Designing a minibinder for a dioxygenase ferredoxin

How does a small helical protein grip a surface that mixes water-loving carboxylates with an exposed tryptophan and a greasy proline and leucine? That is the problem posed by this site on the ferredoxin subunit of bifunctional 3-phenylpropionate/cinnamic acid dioxygenase.

Target: MSTTSTDIRVAEAGGIEDGEALRVPAEETGHGDAIAVFHDDGTYYALDDTCTHGQASLSEGWIENGEVECPLHSARFCLRSGEPQCMPATLAQRTHRVEVRDGGIWLHAGVDA

Starting binder, 64 residues: GDTYESLSPREKLAMRIYLSIREEFPGLSSSEAYRRAYRIAIFFLSAEERRRFIRVMRAWARAQ

Structures and binding changes alike are computed predictions, not measurements. Each round mutates the incumbent, the best binder so far. Residues belong to the binder unless assigned to the target.

1. Problem: Any binding penalty from tyrosine 38 to phenylalanine? Solution: None is predicted, and no bonus either. The ring still rests against target Glu60, Pro71 and Leu72, so the lost hydrogen bond to that glutamate seems dispensable. The starting design remains the incumbent.

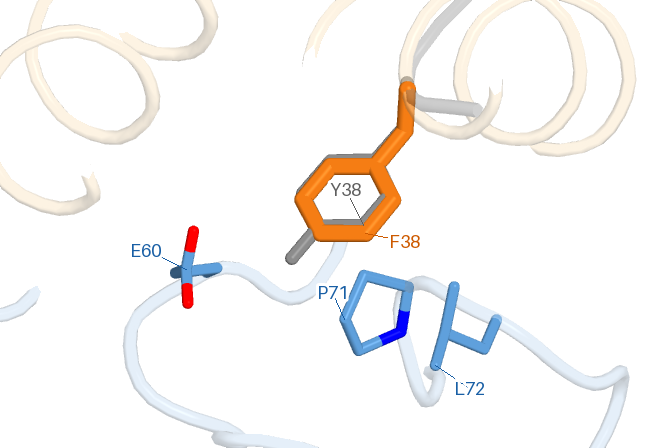
Tyrosine 38 (gray, old) to phenylalanine (orange, new), with target Glu60, Pro71 and Leu72 (blue). These views use one predicted model apiece and draw its polar contacts as dashes; the text follows the consensus of the predictions, so the two can differ.

2. Problem: Would tyrosine 38 to arginine, alanine 47 to lysine and isoleucine 54 to leucine compromise the binder's hold? Solution: Yes, probably severely. No reliable complex emerges. Losing the ring against target Pro71 and Leu72 is one possible cause, but the three effects cannot be separated.

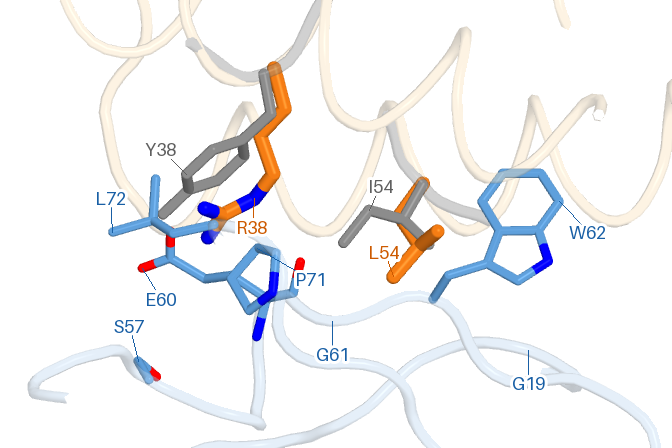
Tyrosine 38 to arginine and isoleucine 54 to leucine, overlaid on the earlier pose near target Glu60 and Pro71.

3. Problem: Is the variant with arginine 50 to aspartate and arginine 62 to lysine worse than the incumbent? Solution: Yes, it is predicted to be far worse, with no clear placement. Arg50 pairs with target Glu60, which aspartate may repel; lysine may not reproduce Arg62's bridges to target Asp18 and Asp41.

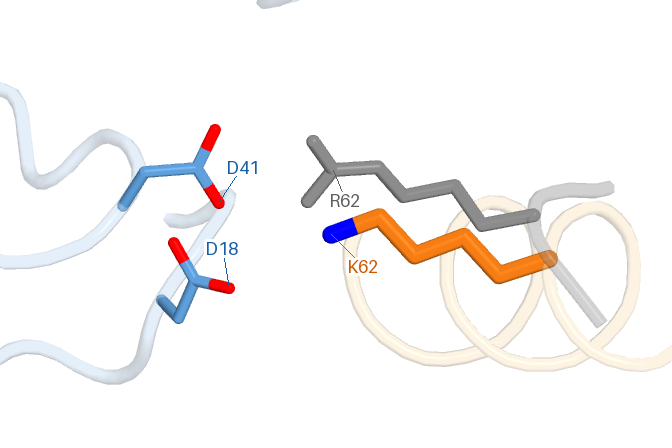
Arginine 62 to lysine, overlaid near target Asp18 and Asp41.

4. Problem: How do serine 30 to phenylalanine and tyrosine 34 to leucine affect binding? Solution: Unfavourably: predicted binding suffers, and the arrangement becomes uncertain. Both original residues touch target Trp62, and leucine cannot supply Tyr34's hydrogen bond to the backbone of target Glu60.

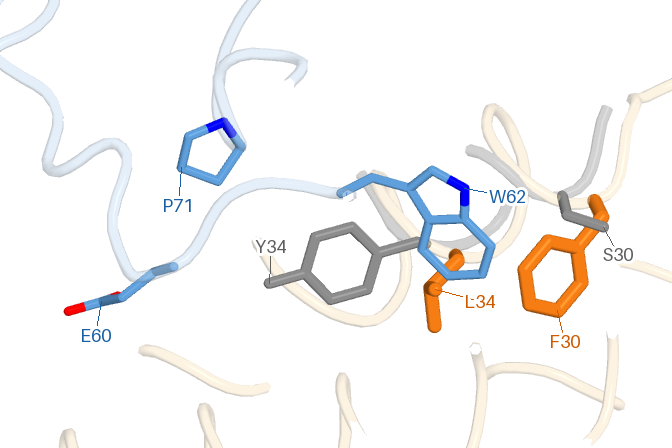
Serine 30 to phenylalanine and tyrosine 34 to leucine, overlaid near target Glu60 and Trp62.

5. Problem: Any penalty from serine 31 to phenylalanine and methionine 57 to alanine? Solution: None; a large predicted bonus makes this the incumbent. Phe31 trades a hydrogen bond to target Glu69 for packing across target Trp62, Glu64, Glu69 and Arg76, while Ala57 still touches the tryptophan. Broader coverage may help, though neither mutation is tested alone.

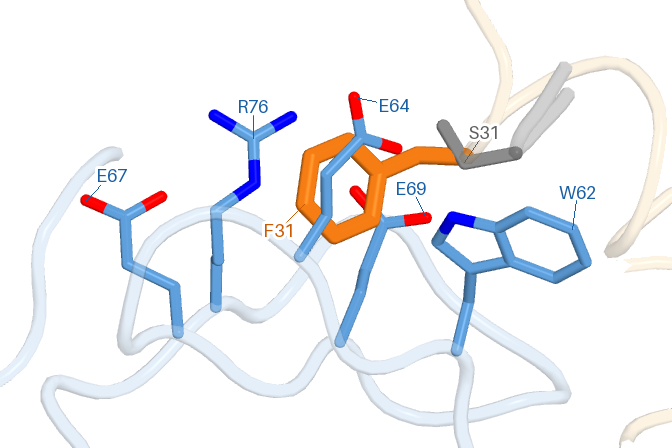
Serine 31 to phenylalanine, with target Trp62, Glu64, Glu69 and Arg76.

6. Problem: Would arginine 51 to methionine and alanine 61 to proline compromise the hold? Solution: Yes, likely by a wide margin, leaving no dependable pose. Arg51 only grazes the target, whereas Ala61 sits against target Trp62, where proline could distort the binder's third helix.

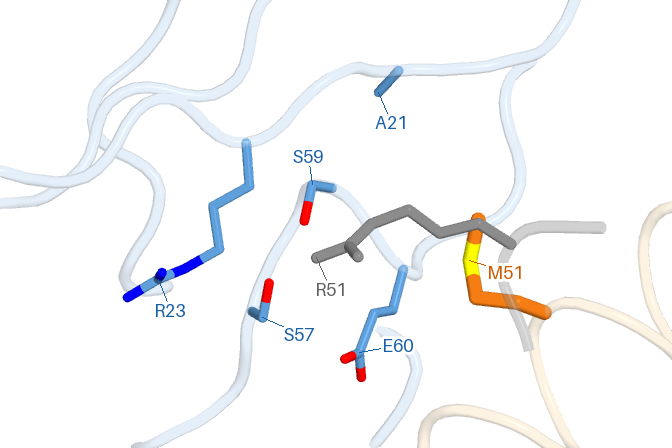
Arginine 51 to methionine, with target Ala21, Ser59 and Glu60.

7. Problem: Is the variant with glycine 1 to tyrosine, serine 30 to lysine and tyrosine 34 to isoleucine worse? Solution: Yes, far worse in prediction, and its position is unresolved. Gly1 makes no lasting contact, so suspicion falls on replacing Ser30 and Tyr34, both against target Trp62.

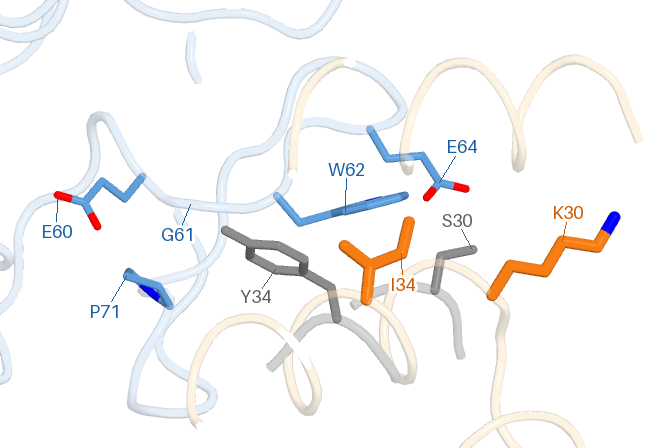
Serine 30 to lysine and tyrosine 34 to isoleucine, overlaid near target Glu60 and Trp62.

8. Problem: What is the effect of arginine 39 to leucine? Solution: Unfavourable: modelled binding suffers. Arg39 lies against target Leu72 and hydrogen bonds to its backbone; leucine merely brushes it. The salt bridge from Arg35 to target Glu69 also disappears.

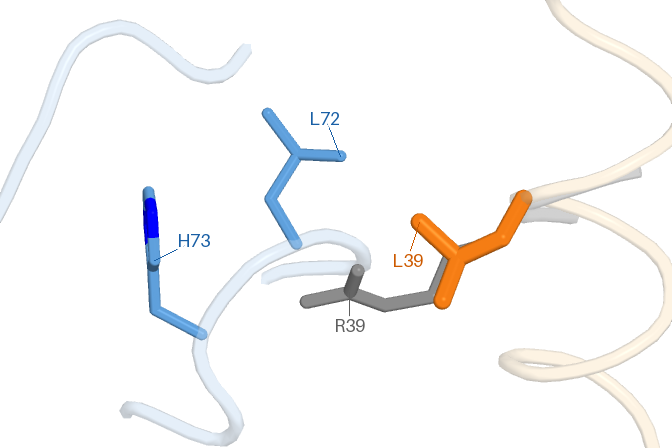
Arginine 39 to leucine, with target Leu72 and His73.

9. Problem: Any penalty from arginine 58 to tyrosine? Solution: None; it is a predicted bonus and becomes the incumbent. Salt bridges to target Asp18 and Asp40 give way to a hydrogen bond with the former, while the ring meets target Gly19 and Trp62. Packing may matter more than charge here.

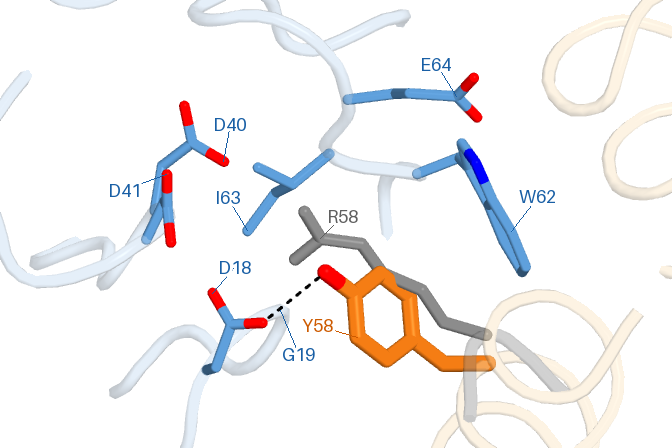
Arginine 58 to tyrosine, with target Asp18, Gly19 and Trp62.

10. Problem: Would arginine 39 to leucine compromise this new incumbent's hold? Solution: Yes, probably greatly. Leucine does pack against target Leu72 this time, but the backbone hydrogen bond is again missing, suggesting that greasy contact cannot replace arginine's polar tip.

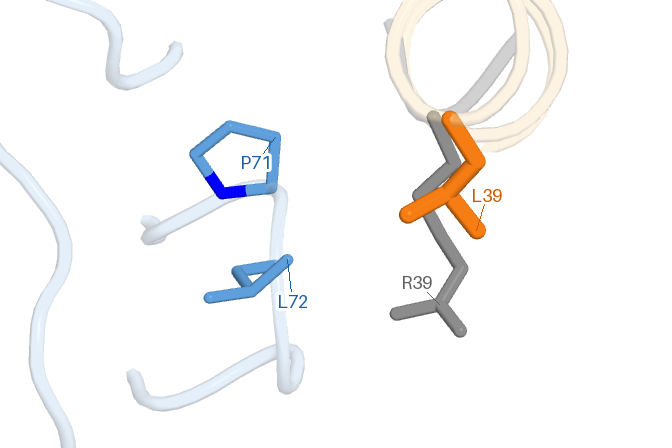
Arginine 39 to leucine, with target Pro71 and Leu72.

11. Problem: Is the variant with phenylalanine 31 to serine, alanine 57 to leucine and tyrosine 58 to methionine worse? Solution: No, it is predicted to be better, and becomes the incumbent. Ser31 recovers its hydrogen bond to target Glu69. Leu57 presses on target Trp62, which alanine scarcely reaches, and Met58 covers target Gly19, Trp62 and Ile63. Together they may enclose the tryptophan more snugly.

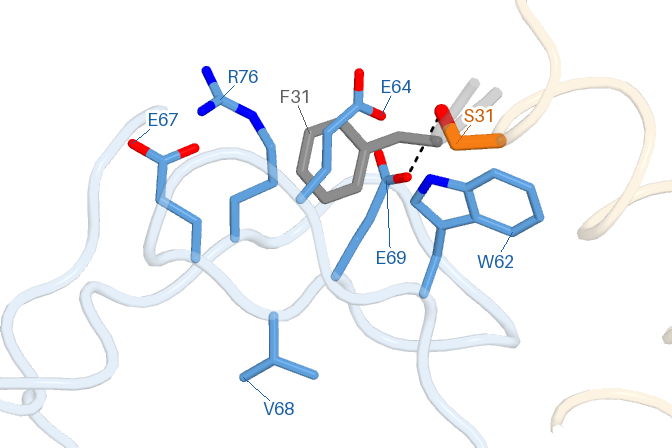
Phenylalanine 31 to serine, with target Trp62 and Glu69.

12. Problem: How does tyrosine 34 to leucine affect binding? Solution: Very unfavourably, by prediction. Leucine keeps contact with target Trp62 but loses target Pro71 and the hydrogen bond to target Glu60's backbone. Ser30 and Ser31 also leave the tryptophan, so tyrosine may help seat the second helix.

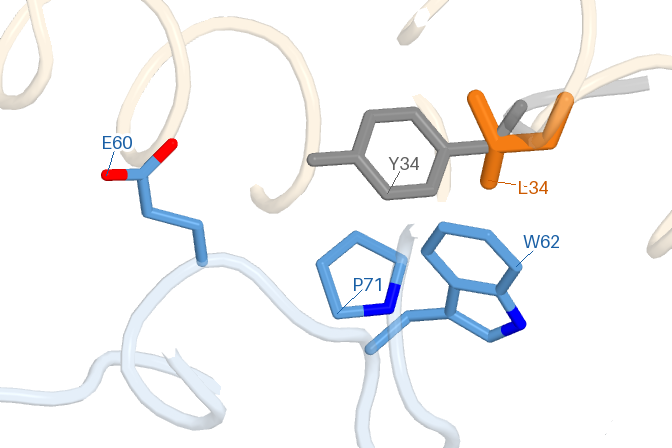
Tyrosine 34 to leucine, with target Glu60, Trp62 and Pro71.

13. Problem: Any penalty from tyrosine 38 to glutamine and arginine 62 to glutamate? Solution: Yes, a large predicted penalty, with no convincing complex. One mutation removes the ring beside target Pro71; the other reverses a charge paired with target Asp18 and Asp40. Either could contribute.

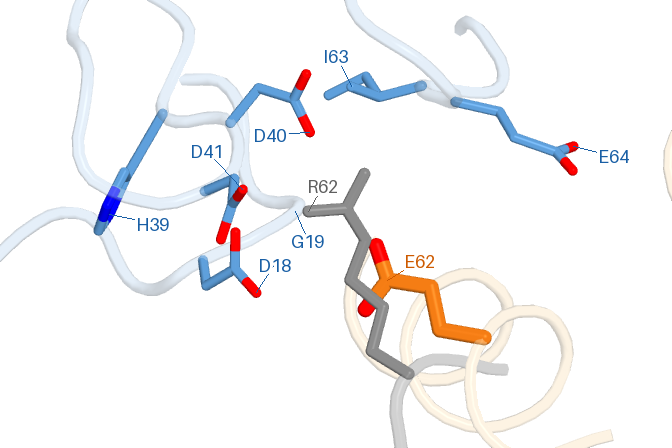
Arginine 62 to glutamate, overlaid near target Asp18 and Asp40.

14. Problem: Would tyrosine 38 to phenylalanine and arginine 62 to glutamate compromise the hold? Solution: Yes, likely severely, again without a settled pose. Since phenylalanine is neutral in round 1, albeit in an earlier design, repulsion between Glu62 and the target's aspartates is the likelier cause.

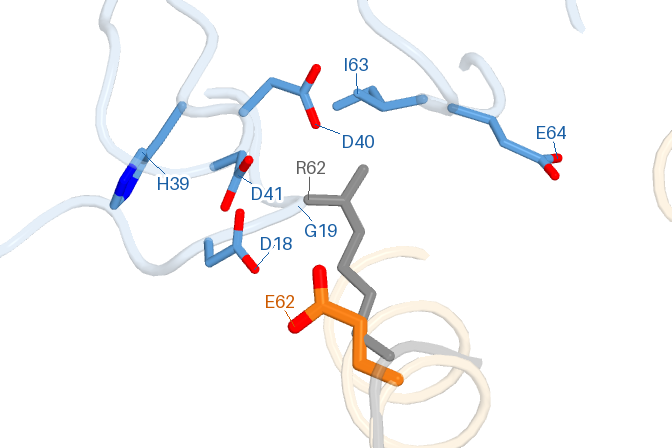
Arginine 62 to glutamate, overlaid near target Asp18, Asp40 and Asp41.

15. Problem: Is the variant with serine 30 to methionine, arginine 35 to isoleucine and isoleucine 54 to asparagine worse? Solution: Yes, it is computed to be far worse and cannot be placed reliably. Isoleucine cannot keep Arg35's salt bridge to target Glu69, and the other mutations alter two neighbours of target Trp62, so blame may be shared.

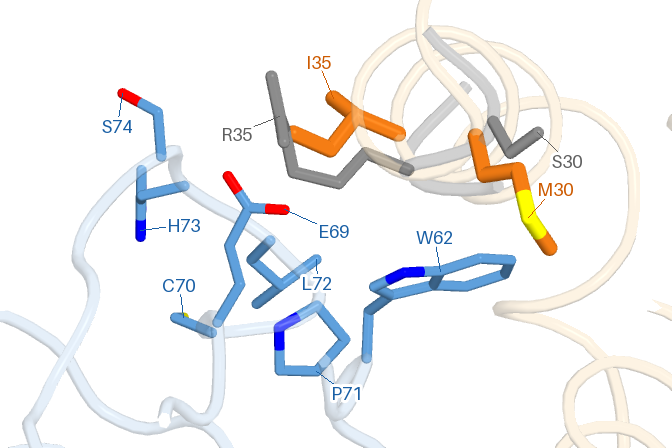
Serine 30 to methionine and arginine 35 to isoleucine, overlaid near target Trp62 and Glu69.

16. Problem: What is the effect of isoleucine 54 to leucine, tryptophan 60 to tyrosine and arginine 62 to glutamate? Solution: Unfavourable: expected binding falls steeply, and the pose is doubtful. Trp60 has no stable target contact. Charge reversal is again suspect, though reshaping Ile54 against target Glu60 and Trp62 may also matter.

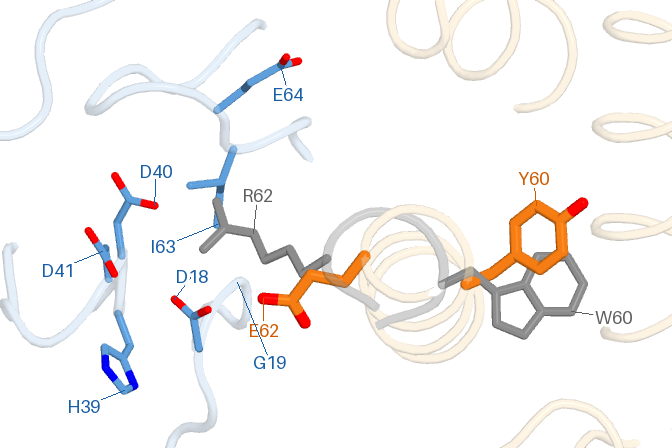
Tryptophan 60 to tyrosine and arginine 62 to glutamate, overlaid with target Asp18 and Asp40.

17. Problem: Any penalty from serine 30 to valine? Solution: Yes, a predicted penalty. Both side chains touch target Trp62, and although Ile54 loses contact with target Glu60, the contacts offer no clear explanation.

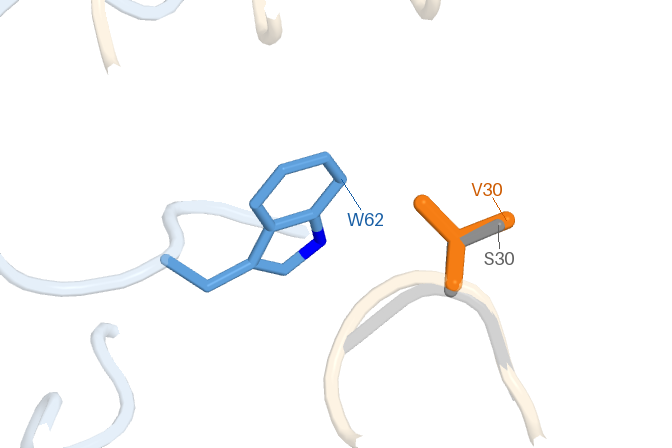
Serine 30 to valine, with target Trp62.

18. Problem: Would arginine 35 to lysine, alanine 61 to proline and arginine 62 to lysine compromise the hold? Solution: Yes, probably drastically, with no trustworthy arrangement. Lysines keep the charge but offer fewer hydrogen bonds to target Glu69, Asp18 and Asp40, while proline may bend the helix beside target Trp62.

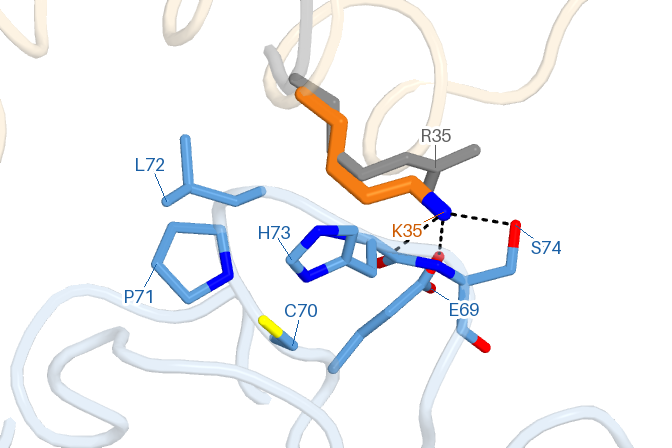
Arginine 35 to lysine, with target Glu69, Pro71 and His73.

19. Problem: Is the variant with arginine 50 to glutamate and arginine 62 to lysine worse than the incumbent? Solution: Yes, predicted binding is far worse and placement uncertain. As in round 3, an acid replaces a partner of target Glu60, but any repulsion cannot be separated from the lysine's effect.

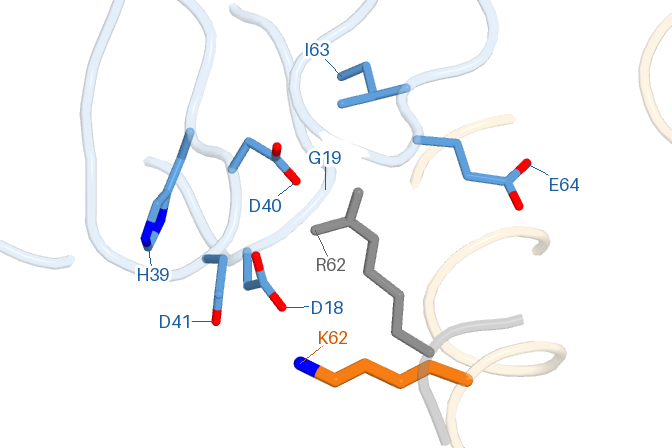
Arginine 62 to lysine, overlaid near target Asp18 and Asp40.

The best design is the incumbent from round 11: GDTYESLSPREKLAMRIYLSIREEFPGLSSSEAYRRAYRIAIFFLSAEERRRFIRVLMAWARAQ

Its only net mutations are methionine 57 to leucine and arginine 58 to methionine, yet it is predicted to bind far better than the start, with a confidently modelled interface.

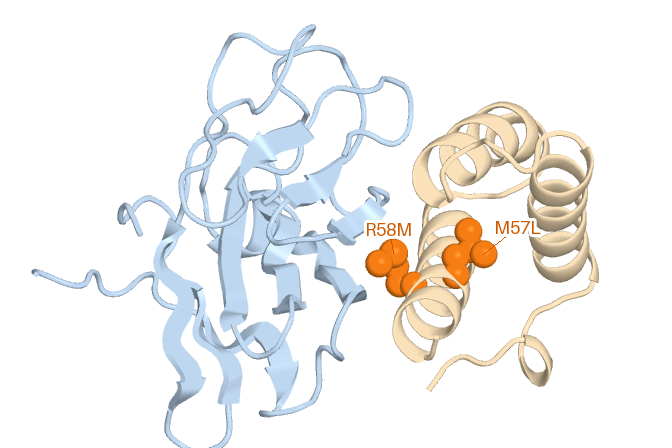
The final complex, with the target pale blue, the binder pale orange and side chains differing from the start as orange spheres.

The predictions favour enclosing target Trp62 with nonpolar Ile54, Leu57, Met58 and Ala61, alongside small Ser30; position 31 accepts serine or phenylalanine in the combinations tried. Single mutations support Tyr34 and Arg39, which hydrogen bond to the target's backbone, while position 38 takes tyrosine or phenylalanine. Combined mutations suggest, less directly, keeping Arg35, Arg50 and Arg62 opposite the target's carboxylates. The predictions disfavour leucine at 34 or 39, valine at 30 and, probably, acids at 50 or 62 and proline at 61.